# Nanobody mutations against a DUF211 domain-containing protein from Halobacteria

Target sequence: MAPIRRLVLDVLKPHSPSTVEFAREVAASTGVAGVNTTLLETDREVQNLRIIAEGEDIDVDEVERRIGDLGGTVHSIDEVVAGERLVEYRDQPQDWSPS

Starting nanobody, numbered sequentially along the chain: QVQLVESGGGLVQAGGSLRLSCAASGRTSSIKGNAWFRQAPGKEREFVAAVSWDGSTNYADSVKGRFTISRDNAKNTVFLQMNSLKPEDTAVYYCAAMKADLPGRRPRWYHYWGQGTQVTVSS

All structures and binding effects described here are predicted by computation rather than measured in the laboratory.

## 1. W53V and P103V

The W53V and P103V changes seem to help predicted binding, and this design becomes the running best. In the binder's CDR3, Val103 rests against target Glu45 as proline did, while binder Arg105 stops packing against target Asp43. Position 53, in CDR2, makes no lasting contact with either side chain. These contacts do not explain the gain.

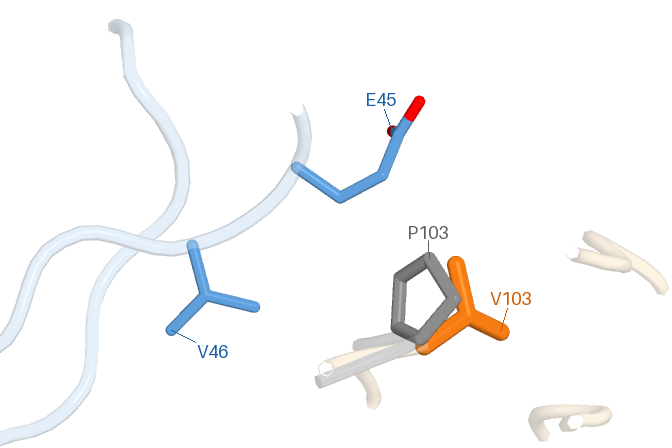
P103V beside target Glu45 and Val46, with the old side chain gray, the new one orange and target residues blue. In every panel, a dashed line is a polar contact in that particular model; the text goes by what most predictions agree on, which may be fewer bonds.

## 2. R105Q and Y110F

Carrying R105Q and Y110F, the binder is predicted to bind worse than the running best. Gln105 keeps the backbone hydrogen bond to target Asp43 and adds packing, while Phe110 loses tyrosine's faint contact with target His75. Removing a positive charge near an acidic surface or the tyrosine hydroxyl might be responsible, but neither is tested alone.

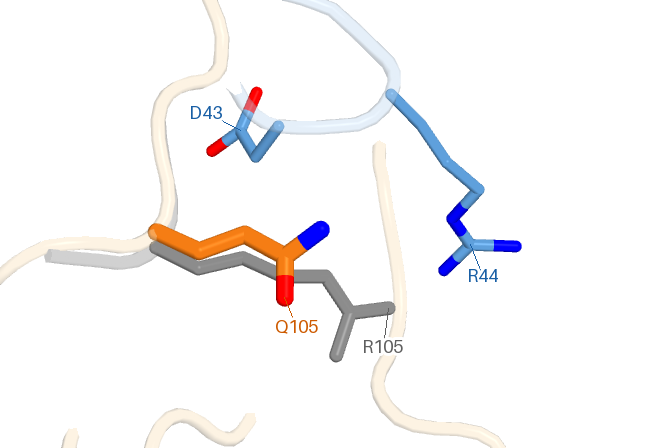
R105Q with target Asp43 and Arg44.

## 3. V103I and G104I

If V103I and G104I go ahead, the running best is expected to remain by far the better binder. The variant cannot be placed reliably on the target. Val103 lies against target Glu45, and Gly104 grazes target Asp43 and Val46. Isoleucine may crowd that space or forbid a backbone shape that glycine allows.

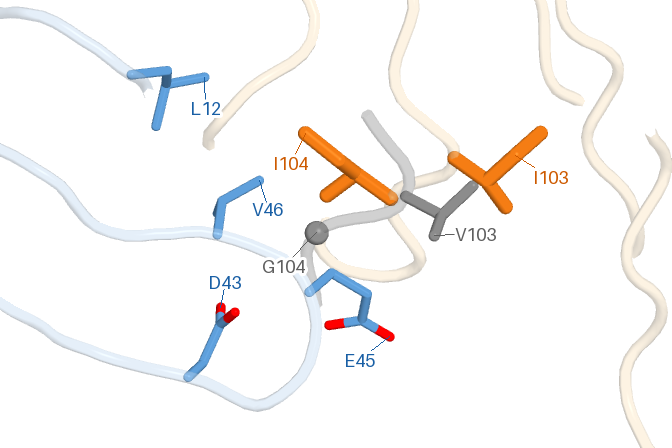
G104I and V103I with target Leu12, Asp43, Glu45 and Val46.

## 4. V103P and W109Y

If the binder takes on V103P and W109Y, its predicted engagement with the target is impaired. Trp109 spans target Leu12, Glu41, Asp43, Val46 and Asn48, hydrogen-bonding to the last. The smaller tyrosine retains only Leu12 and Val46, a plausible cost. However, restoring Pro103, which still meets target Glu45, also undoes part of the earlier improved design.

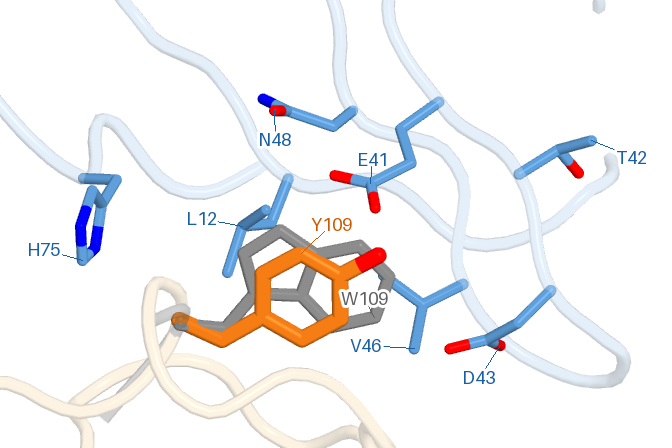
W109Y with target Leu12, Glu41, Asp43, Val46 and Asn48.

## 5. L102V and R105K

With L102V and R105K, the modelled hold on the target loosens sharply, leaving no dependable binding arrangement. Binder Leu102 sits against target Leu12, Lys13, Pro14 and Val46, a largely nonpolar patch that the shorter valine may fail to fill. Lysine preserves the charge at 105, making it the less obvious suspect.

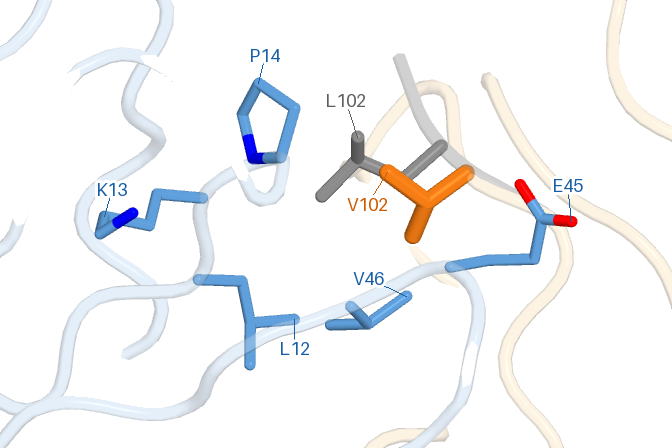
L102V with target Leu12, Lys13, Pro14 and Val46.

## 6. R105T

Compared with the running best, R105T improves predicted binding and is carried forward. Threonine keeps the backbone hydrogen bond to target Asp43 and adds a side-chain bond to the same residue. Its short reach probably places a hydroxyl where the carboxylate can accept it, whereas arginine's long side chain forms no salt bridge there.

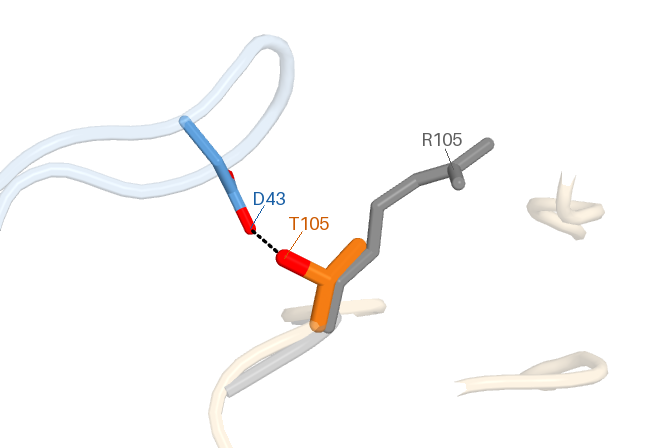
R105T with target Asp43.

## 7. L102I

The L102I change seems to hurt predicted binding severely, and the binder's position becomes uncertain. Isoleucine matches leucine in size and hydrophobicity but branches closer to the backbone. Since this mutation stands alone, it suggests that the patch around target Leu12, Pro14 and Val46 selects for shape as well as nonpolar character.

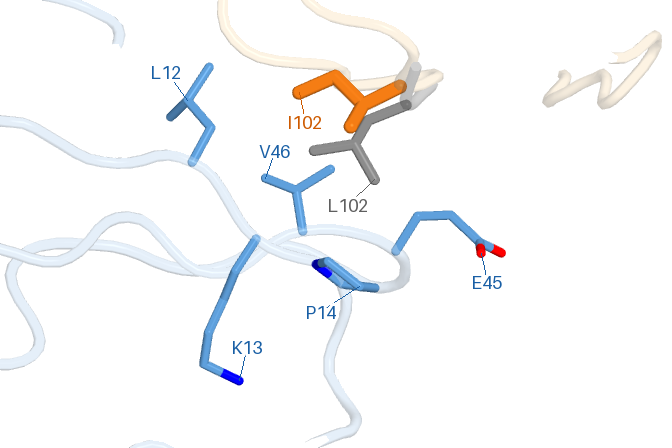
L102I with target Leu12, Lys13, Pro14 and Val46.

## 8. N58Y and W109N

Carrying N58Y and W109N, the binder is predicted to bind far worse than the running best, with no credible placement. Asn58, in CDR2, only brushes target Glu45, whereas Trp109 covers a broad surface from target Leu12 to Asn48. Losing that large ring is the likelier cause, although tyrosine's bulk at 58 could contribute.

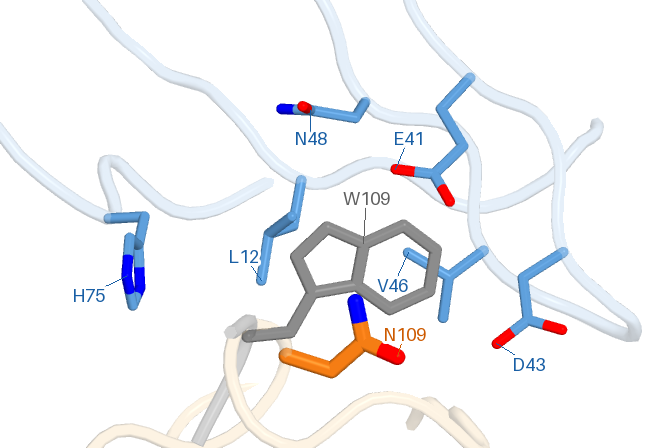
W109N with target Leu12, Glu41, Asp43, Val46 and Asn48.

## 9. N58K

If N58K goes ahead, the running best is expected to stay the better binder. Asparagine's light contact with target Glu45 might suggest room for a salt bridge, but lysine instead lies close to target Arg44. Repulsion between these positive charges probably explains the loss.

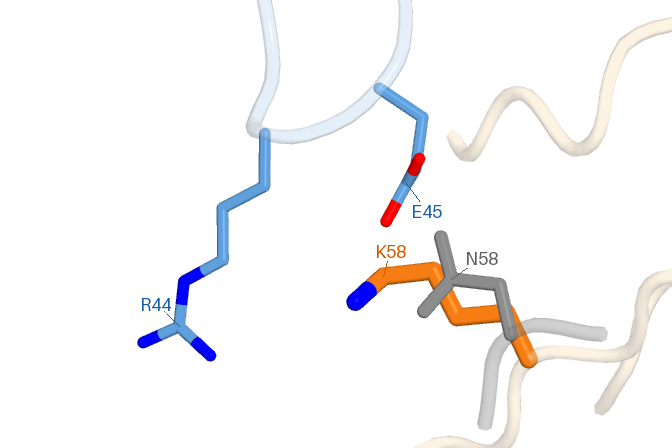
N58K with target Arg44 and Glu45.

## 10. L102P and R108I

If the binder takes on L102P and R108I, its engagement will likely be greatly impaired, and no trustworthy complex emerges. Arg108 forms salt bridges with target Asp10 and Glu41 and a hydrogen bond to target Asn48, none of which isoleucine's side chain can supply. Proline also removes leucine's reach and constrains the loop, so either mutation could suffice.

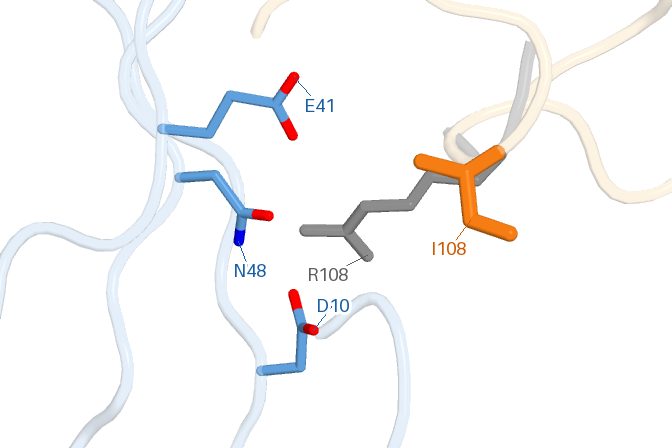
R108I, with the variant laid onto the earlier design's pose, beside target Asp10, Glu41 and Asn48.

## 11. N58E

With N58E, the predicted hold on the target loosens. Glutamate places a negative charge near target Glu45, where neutral asparagine makes only slight contact. Taken with N58K, this suggests that the adjacent Arg44 and Glu45 of the target present a repelling partner for either charge.

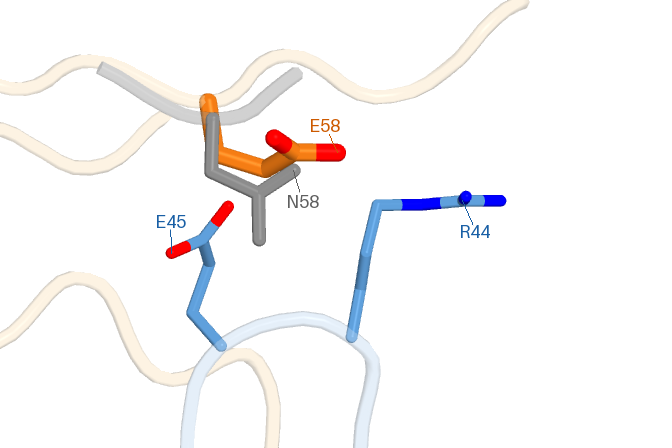
N58E with target Arg44 and Glu45.

## 12. L102F and T105R

Against the running best, L102F with T105R is computed to bind far worse, and its placement is unresolved. Arginine gives up threonine's side-chain bond to target Asp43, but earlier designs dock well with Arg105. Suspicion therefore falls mainly on Phe102, whose rigid ring may not fit leucine's place against target Leu12, Pro14 and Val46.

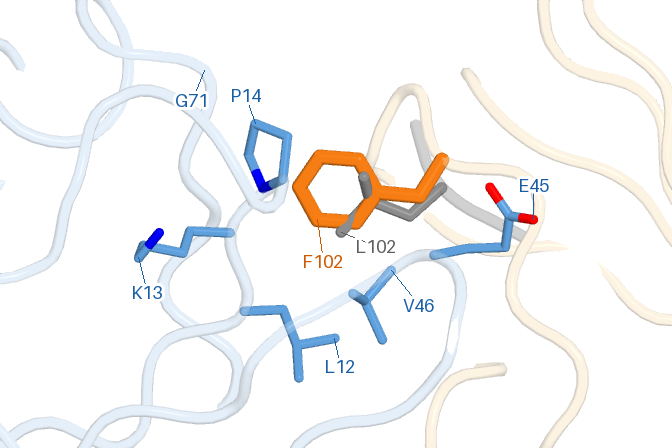
L102F with target Leu12, Lys13, Pro14 and Val46.

## 13. D101N and H111D

The D101N and H111D changes seem to help predicted binding, and both enter the running best. Binder residue 101 only skims target Thr73, before and after. His111 packs against and hydrogen-bonds to target His75, whereas Asp111 scarcely reaches it. The contacts thus leave the gain unexplained. Moving a negative charge along CDR3 may matter, but neither mutation can be credited alone.

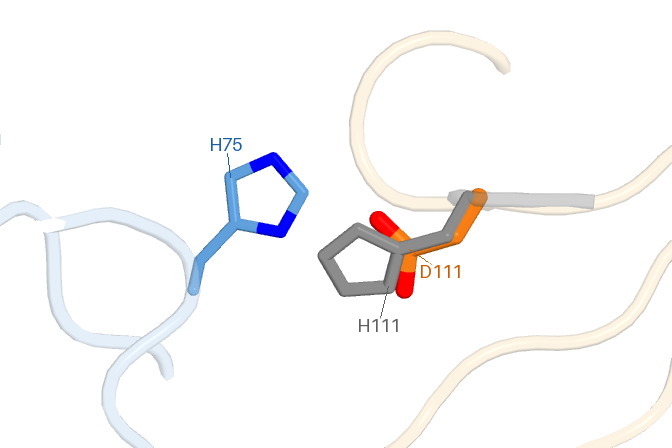
H111D with target His75.

## 14. R108F

Carrying R108F, the binder is predicted to bind much worse than the running best and finds no convincing position. In the running best, Arg108 pairs with target Glu41, hydrogen-bonds to target Asn48 and makes a backbone bond to target His75. Phenylalanine offers neither charge nor a side-chain donor, and probably suits this acidic, polar site poorly.

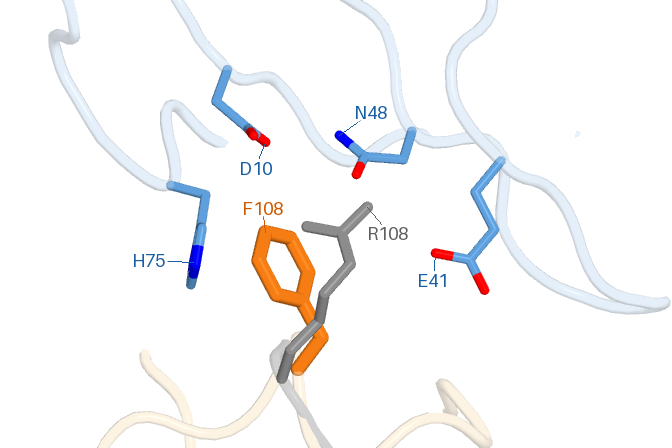
R108F, with the variant laid onto the earlier design's pose, beside target Asp10, Glu41, Asn48 and His75.

## 15. T105A and R108G

If T105A and R108G go ahead, the running best is expected to remain the better binder. Ala105 keeps only the backbone bond to target Asp43. Gly108 loses the bonds to target Glu41, Asn48 and His75, although binder Trp109 gains a hydrogen bond to Glu41. The decline is milder than with R108F, perhaps because glycine puts no nonpolar bulk among polar groups.

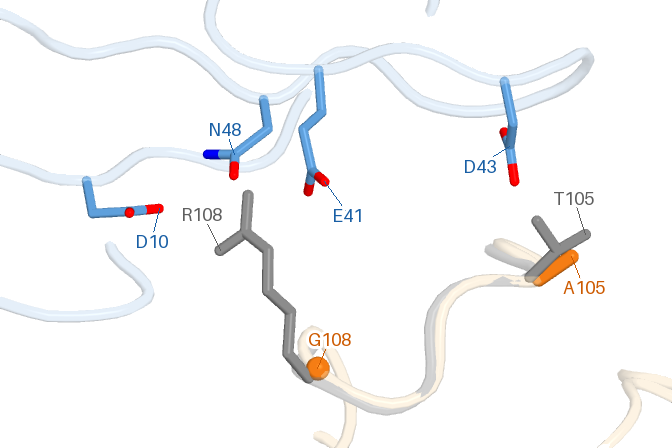
R108G and T105A with target Asp10, Glu41, Asp43 and Asn48.

## 16. R108L

If the binder takes on R108L, its predicted engagement is heavily impaired. The backbone bond to target His75 survives, but the salt bridge to Glu41 and the hydrogen bond to Asn48 disappear. As with phenylalanine, a hydrophobic side chain appears to be a poor substitute for arginine's charged tip.

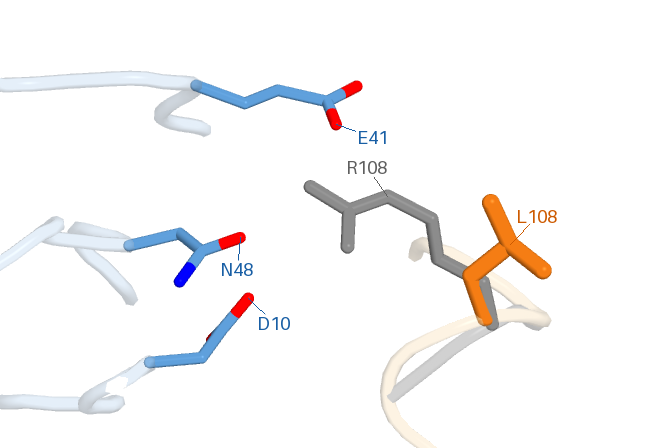
R108L with target Asp10, Glu41 and Asn48.

## What the predictions favor

The best design overall is design 13, which carries W53V, D101N, P103V, R105T and H111D. It has a confidently modelled interface and is predicted to bind far better than the starting nanobody.

Final sequence: QVQLVESGGGLVQAGGSLRLSCAASGRTSSIKGNAWFRQAPGKEREFVAAVSVDGSTNYADSVKGRFTISRDNAKNTVFLQMNSLKPEDTAVYYCAAMKANLVGTRPRWYDYWGQGTQVTVSS

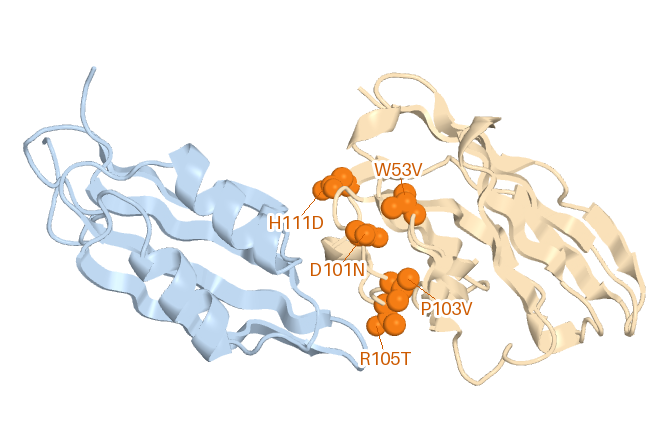
The whole final complex, with the target pale blue, the binder pale orange and side chains that differ from the start as orange spheres.

CDR3 carries the interface. The predictions favor leucine at binder position 102 against target Leu12, Lys13, Pro14 and Val46, and the broad ring of Trp109 across target Leu12, Val46 and their polar neighbors. They favor arginine at 108 for target Glu41 and Asn48, and a short hydrogen-bond donor, threonine, at 105 for target Asp43. Binder Ala100 adds packing on target Leu12 and Thr73, Val103 meets target Glu45, and Arg106 pairs with target Glu41, though none is tested alone. The bonds from His111 to target His75 appear dispensable.

The predictions disfavor reshaping Leu102, even to isoleucine, placing hydrophobic residues at 108, and putting either charge at 58. Smaller residues at 109 and added bulk at 103 and 104 also look unfavorable, although that evidence comes only from paired mutations.